The target is the bacterial addiction module antidote protein of the HigA family.

Target sequence: MKNKIAPVHPGEILLEEFLKPMEITQYKLAKDLGLPLSRINQIVLSNRAITASTALLLSKYFNLSEEFWLNLQNRYDLETAKDKMKGQLETIRTATQAA

Starting minibinder sequence: EEVVEEPVENEEELPEDVQRALKLKREIFLSFGNFEDLKAFLKIAPKFVKSRGERYEIDIELSRKDGKIHYKMKVEKLPPQ

Predicted starting complex, target first:
């Protein structure tokens, strides 16, 4: 892999691929989901993870499967962790067959 | 279901805004586990990207083959509005 592009936070996807094209404001989204506006803002700014409860609300709102937003969050978390833990991961030996 | 991307021709020659838009779609596609999620995304996904006053269209083809989901993105620069 020669790709050095920063990992994509699901909040960027929410803003750029859903809210902006559909002309839905963060205020309207927060109101419609029953969530604090500050939480939506933090997610969109990539400062807050999408939790399971928030993911279910978003998937329902946009008529997507239950797993959609959590899959995006998991991928972001994995890529971010790999970037941070590269040296630590190299020190881990795969378990040998014990039996 | 495994998701497989067909390469985008001359991607590195596209404006950075267009390249970012492709990456967002790529991350979405690679994060899916089923065809229904991909179909739902394609209904609402933006097809147009604006970069420095120029418009680009991203055309996405989705198919199933050999138990895998294949997608192909094509990018076309549009004439001025």
């Amino acid at each position: 892999m020669k790709n050095k592009i920063a990992p994509v936070h699901p909040g960027e996807i929410l803003l750029e691929e859903f809210l902006k094209p559909m002309e839905i404001t963060q205020y309207k989204l927060a109101k419609d989901l029953g969530l604090p506006l500050s939480r939506i803002n933090q997610i969109v700014l990539s400062n807050r993870a999408i939790t399971a409860s928030t993911a279910l609300l978003l998937s329902k709102y946009f008529n997507l499967s239950e797993e959609f937003w959590l899959n995006l969050q998991n991928r972001y978390d994995l890529e971010t962790a790999k970037d941070k833990m590269k040296g630590q991961l190299e020190t881990i030996r795969t378990a040998t067959q014990a039996a | 279901e495994e998701v497989v991307e067909e390469p985008v021709e001359n991607e590195e020659e596209l404006p950075e805004d267009v390249q970012r838009a492709l990456k967002l779609k790529r991350e979405i596609f690679l994060s899916f586990g089923n065809f229904e999620d991909l179909k739902a995304f394609l209904k609402i996904a933006p097809k147009f990207v604006k970069s420095r006053g120029e418009r680009y269209e991203i055309d996405i083809e989705l198919s199933r083959k050999d138990g895998k989901i294949h997608y192909k993105m094509k990018v076309e620069k549009l004439p001025p509005q």

Every structure and every effect on binding described here was computed rather than measured.

## Mutant 1: E27K, F41W and I44Y

Taken together, E27K, F41W and I44Y appeared to strongly disfavor predicted binding, and the starting design remained the incumbent, or best so far. On the binder's first helix, E27 had rested against target V8 and formed a salt bridge with R75, close to the target's acidic E79. On the second helix, F41 had touched target F18, while I44 had no steady partner.

The mutant could not be placed reliably on the target. A lysine facing R75 may have been repelled, but either new aromatic side chain could share the blame.

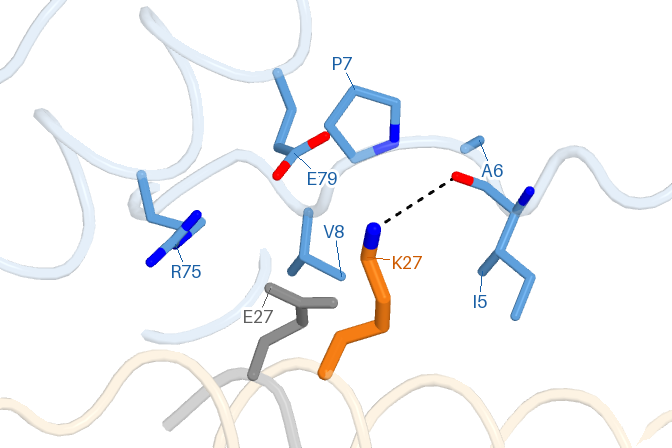
E27K near target V8, R75 and E79, with the old side chain in gray, the new one in orange and target residues in blue. Only one of the repeated predictions is pictured each time, with dashes for its possible hydrogen bonds; some don't hold up in repeat predictions, and the text doesn't count them.

## Mutant 2: A40K

Per the model, binding moved upward after A40K, making this mutant the incumbent. The alanine, on the second helix, had made no lasting contact, and the longer lysine only grazed target N63. So faint a contact does not readily explain the gain.

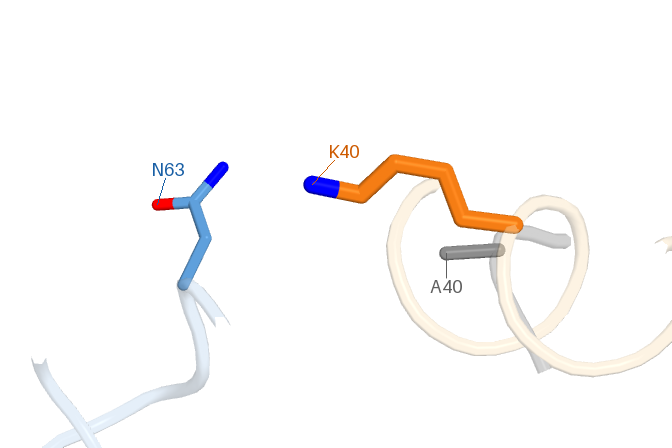
A40K beside target N63, with the old binder laid onto the new pose.

## Mutant 3: L24N, E27Y and D37S

When introduced into this binder, L24N, E27Y and D37S severely impaired predicted binding and were dropped. L24, on the first helix, had lain against target V8, E12 and E16. Binder E27 had paired with target R75, and D37, on the second helix, had brushed target L64 and S65.

No dependable pose emerged. Losing both leucine's nonpolar surface and the salt bridge could have loosened the first helix's hold, though the mutations cannot be judged separately.

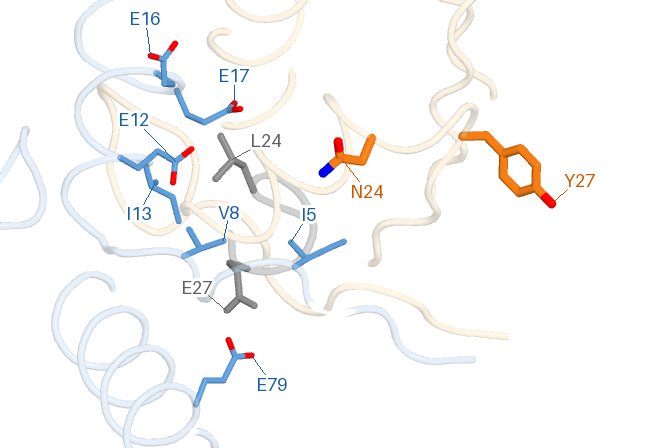
L24N and E27Y laid onto the earlier design's pose, near target V8, E12, E16 and E79.

## Mutant 4: S31D, F32S and K40T

As a set, S31D, F32S and K40T appeared to favor binding in the model, and all three were carried forward. On the first helix, S31 had sat against target F68, N71 and L72, whereas the aspartate formed a salt bridge with target R75. Shrinking F32 to serine gave up contact with target L64 and F68.

The second helix now covered that patch: T40 met target L64, and binder D37 settled against L64, S65 and F68. Meanwhile, binder E27 and L30 lost their interactions with R75. Removing the bulky phenylalanine may have let the second helix come closer, but no single mutation can be credited.

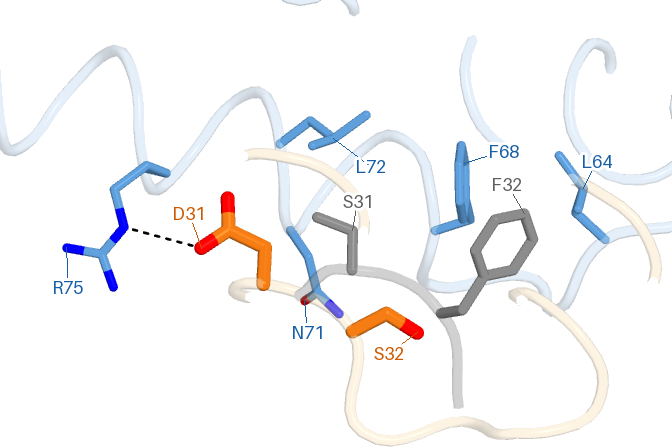
S31D and F32S with target L64, F68, N71, L72 and R75.

## Mutant 5: R20L, K25H and D37G

Modelled binding fell far below the incumbent's after R20L, K25H and D37G, so none was kept. On the first helix, R20 had formed a salt bridge with target E12 and a hydrogen bond to the backbone of target A6, while K25 had paired with target E17. Binder D37 had hydrogen-bonded to both the side chain and backbone of target S65.

The mutant had no convincing placement, plausibly because both helices lost polar anchors at once. Glycine also tends to destabilize a helix.

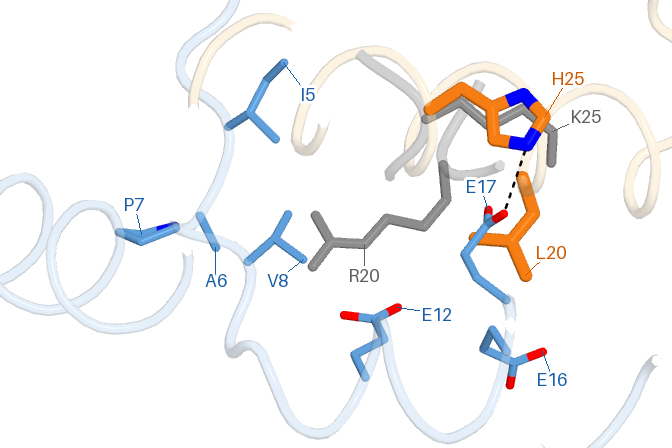
R20L and K25H near target A6, E12 and E17.

## Mutant 6: K23F, T40R and I44H

Introducing K23F, T40R and I44H had essentially no effect on predicted binding, and the incumbent stayed. F23, on the first helix, leaned on target I5 and V8 as the lysine had. R40 left target L64 to hydrogen-bond with neighboring N63. H44 kept the isoleucine's contacts with target F18 and M22 and added a hydrogen bond to the backbone of target E17, while binder R20 lost its bond to target A6.

New hydrogen bonds replace bonds to water, which may be why these brought no net reward.

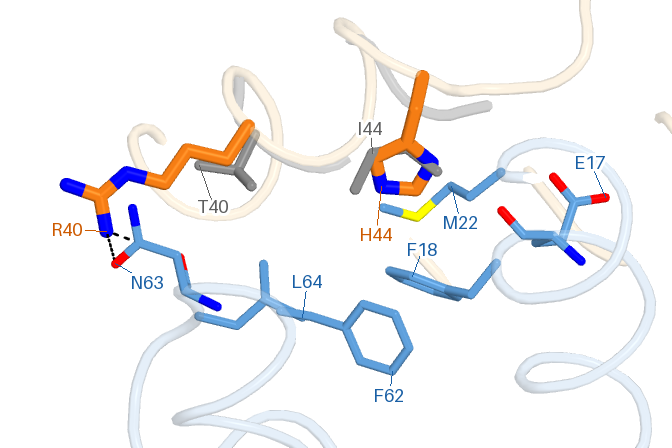
I44H and T40R with target E17, F18, M22, N63 and L64.

## Mutant 7: D31T

Taken on its own, D31T appeared to favor predicted binding, and it joined the incumbent. The aspartate's salt bridge with target R75 disappeared, but threonine still touched that arginine and also reached target N71 and L72. Binder E27 then recovered its own salt bridge with R75.

The likely benefit was a better division of labor, with threonine's compact, partly nonpolar side chain fitting against the target helix while E27 supplied the charge.

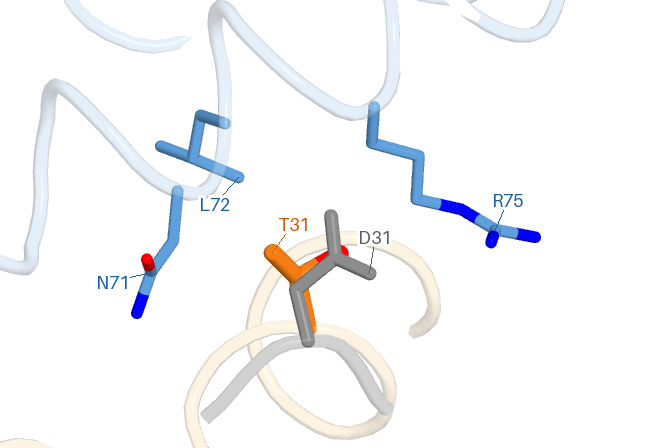
D31T against target N71, L72 and R75.

## Mutant 8: S32M

Per the model, binding moved downward after S32M, so the serine stayed. It had only skimmed target N71, whereas methionine pressed against F68, N71 and L72. Elsewhere, binder L24 lost contact with target I13, and binder I28 with target E17.

A larger side chain here may have nudged the rest of the first helix out of place. More contact at one position need not make a better interface.

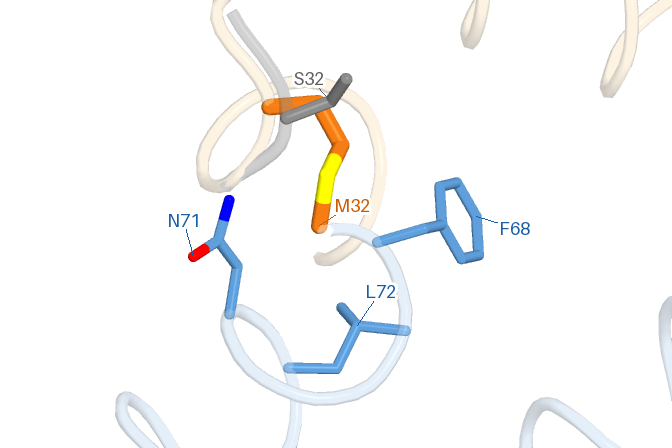
S32M beside target F68, N71 and L72.

## Mutant 9: K23Y

When introduced into this binder, K23Y left predicted binding about the same and was not kept. Tyrosine lay against target I5 and V8, just as lysine had, and binder L24 lost touch with target I13. The lysine's hydrocarbon stem probably already gave this nonpolar patch what it needed, leaving little for a ring to add.

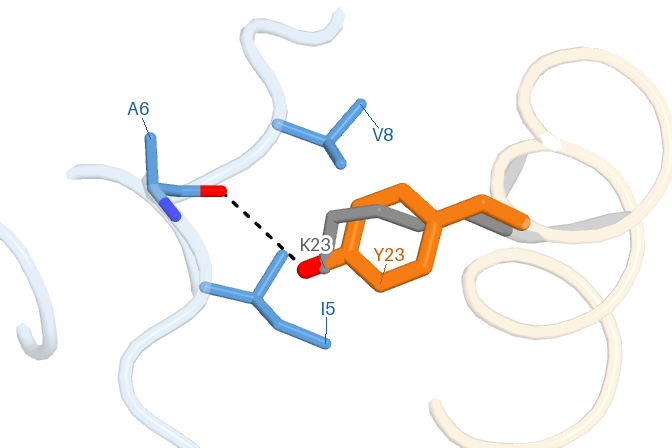
K23Y next to target I5, A6 and V8.

## Mutant 10: L24D and S32A

Together, L24D and S32A appeared to heavily disfavor binding in the model, and the incumbent stood. L24 had nestled among target V8, E12, I13, E16 and E17, while S32 made only glancing contact with target N71.

The mutant found no reliable pose. The aspartate is the likelier culprit, since it would put a negative charge among the target's glutamates and remove nonpolar contact, but it was not tested alone.

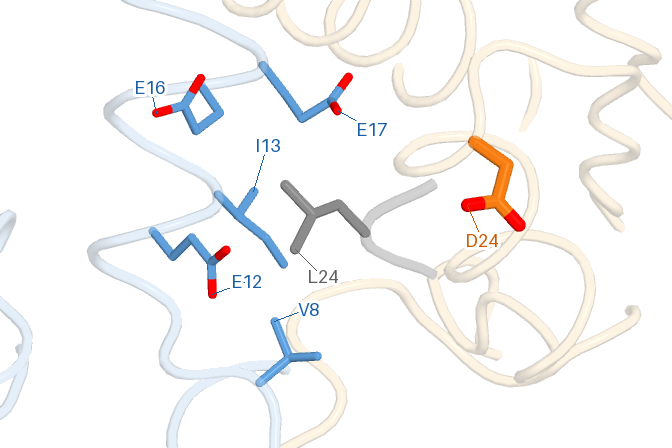
L24D laid onto the earlier design's pose, among target V8, E12, I13, E16 and E17.

## Mutant 11: R20Q

Computed binding moved neither up nor down to speak of after R20Q, and the arginine stayed. Its salt bridge with target E12 became a hydrogen bond from glutamine. Binder K23 gained a hydrogen bond to the backbone of target A6, while binder L24 slipped away from target I13. A neutral polar partner for E12 seemed to be enough here.

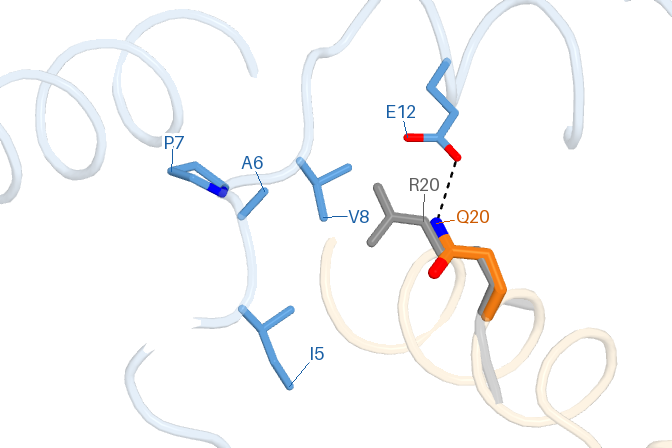
R20Q with target E12 and the stretch from I5 to V8.

## Mutant 12: E27N

Placed in the incumbent, E27N had no clear effect on predicted binding and was not adopted. Asparagine gave up the salt bridge with target R75, kept contact with V8 and reached target I5 and I13, as binder L24 let go of I13. The new contacts may have offset the loss, and the salt bridge looked dispensable in this setting.

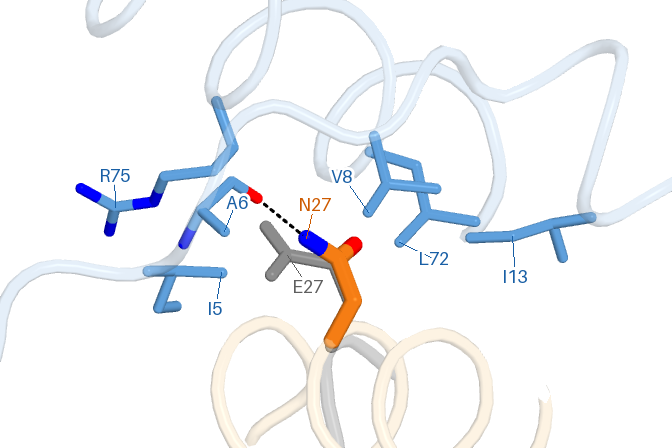
E27N among target I5, V8, I13 and R75.

## Mutant 13: K25H and T31Q

As a pair, K25H and T31Q appeared to disfavor predicted binding, and both were dropped. Histidine replaced the lysine's salt bridge to target E17 with hydrogen bonding. Q31 stayed against target L72 and R75 but traded threonine's close fit against N71 for a hydrogen bond from its own backbone.

Binder E27 also lost its salt bridge with R75, and binder L24 its contact with target I13. Weaker charge pairing could explain the decline, with either mutation responsible.

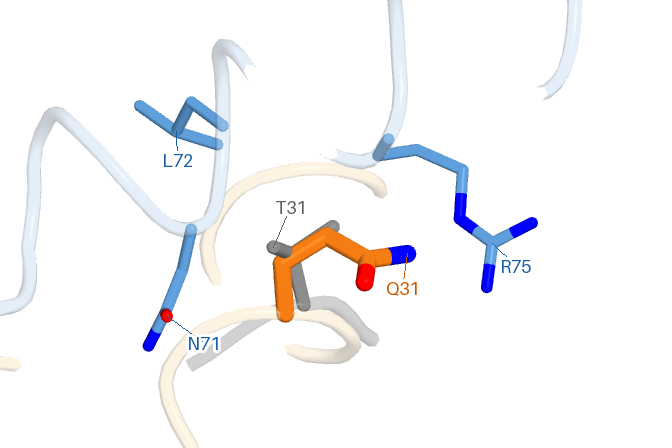
T31Q against target N71, L72 and R75.

## Mutant 14: R20Y and T31R

Per the model, binding held roughly level after R20Y and T31R, leaving the incumbent in place. Tyrosine lay against target E12 and hydrogen-bonded to it in place of the salt bridge. R31 kept contact with target L72 and R75 but lost N71 and brought a positive charge close to R75.

Again, binder E27 lost its bridge to R75 and binder L24 parted from target I13. These mostly unfavorable-looking changes do not explain the neutral result.

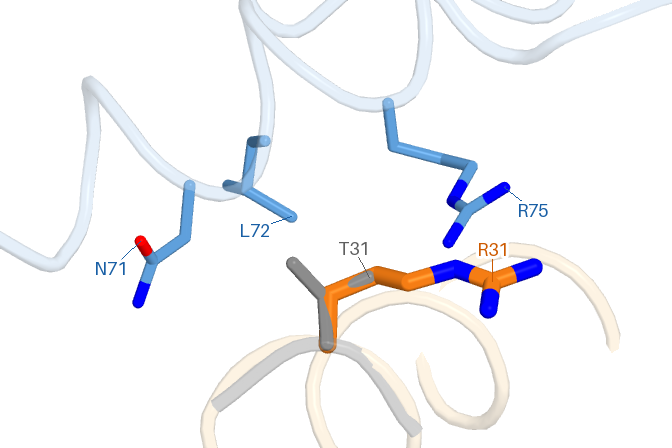
T31R beside target N71, L72 and R75.

## Mutant 15: E27W and T31I

When introduced together, E27W and T31I sharply impaired predicted binding and were discarded. E27 had touched target V8 and paired with R75, while T31 had fitted against target N71, L72 and R75.

No trustworthy pose remained to inspect. Tryptophan may have been too large for the space between V8 and R75, although replacing threonine's hydroxyl with a bulkier nonpolar group could also have mattered.

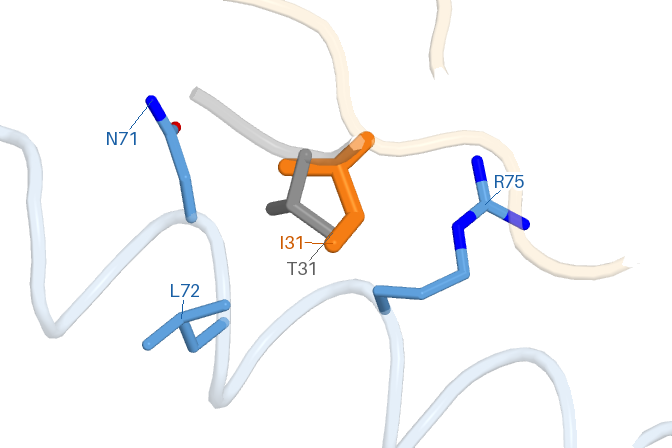
T31I near target N71, L72 and R75.

## Mutant 16: L24R and E27D

Taken together, L24R and E27D appeared to favor modelled binding, and this mutant became the incumbent. Arginine kept the leucine's contacts with target V8, E12, I13, E16 and E17 and added salt bridges to E12 and E17. The shorter D27 left V8 but still paired with target R75, despite sitting near target E79.

Binder R20 gained contact with V8, and binder K23 met target P7 while coming close to the like-charged R75. Binder I28 lost contact with E17. Arginine plausibly suited this site because its stem covered nonpolar surface while its tip complemented the glutamates, though its share of the gain was not isolated.

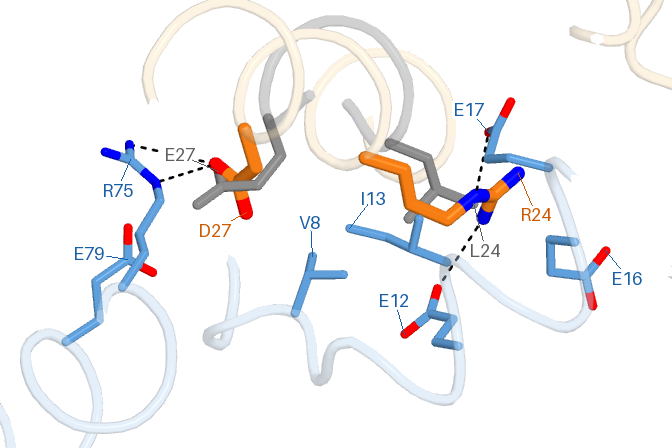
L24R and E27D with target V8, E12, I13, E16, E17, R75 and E79.

## Mutant 17: T40A

Predicted binding barely moved after T40A, and threonine was retained. Alanine only brushed target L64, where threonine had made fuller contact, and binder Q19 picked up a contact with target I5. Close contact between position 40 and L64 seemed to contribute little, or to be easily compensated.

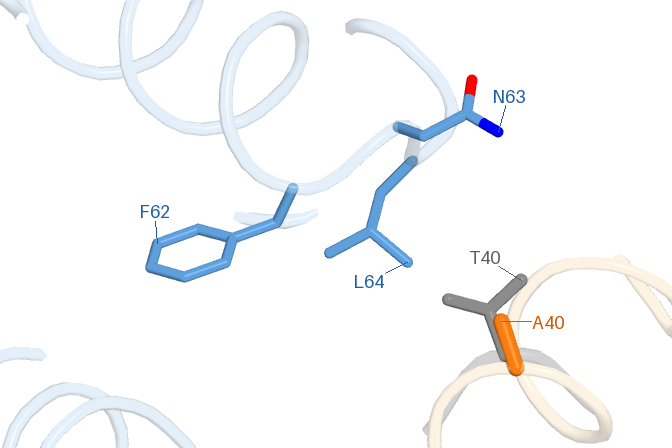
T40A near target F62, N63 and L64.

## The final design

The best design was mutant 16, with predicted binding far better than that of the start. Relative to the starting sequence, it carried L24R, E27D, S31T, F32S and A40T, and its interface was modelled with confidence.

Final sequence: EEVVEEPVENEEELPEDVQRALKRKRDIFLTSGNFEDLKTFLKIAPKFVKSRGERYEIDIELSRKDGKIHYKMKVEKLPPQ

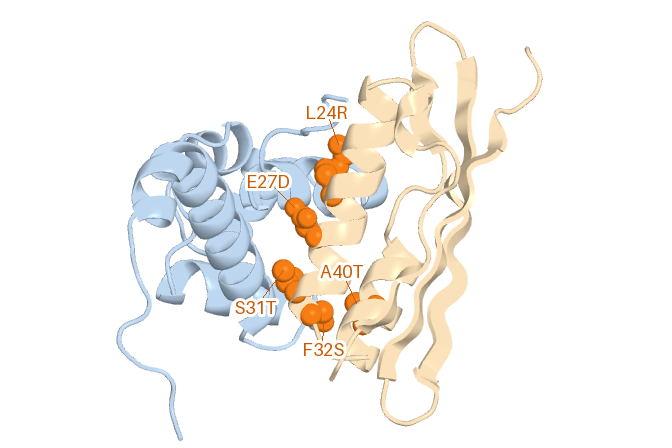
The whole final complex, with the target in pale blue, the binder in pale orange and side chains that differ from the start as orange spheres.

## What this target wants

The predictions favor a first helix that presents positive charge to target E12 and E17, through binder R20, R24 and K25. Position 20 also accepted a neutral hydrogen-bonding side chain, and position 23 could cover target I5 and V8 with either lysine or an aromatic ring. Farther along, they favor an acid or a small amide at 27, threonine at 31 against target N71, L72 and R75, and a small residue at 32. Binder I28, never mutated, supplied nonpolar contact with target I13, F68 and L72.

On the second helix, the favored design had D37 hydrogen-bonded to target S65 and the nonpolar F41 and I44 against target F18, although none was tested alone. Position 40 mattered early but seemed tolerant in later designs.

The predictions argue against a long side chain such as methionine at 32. With less certainty, because these mutations came in groups, they also argue against aspartate or asparagine at 24, histidine at 25, lysine or a large aromatic at 27, and the loss of the aspartate at 37.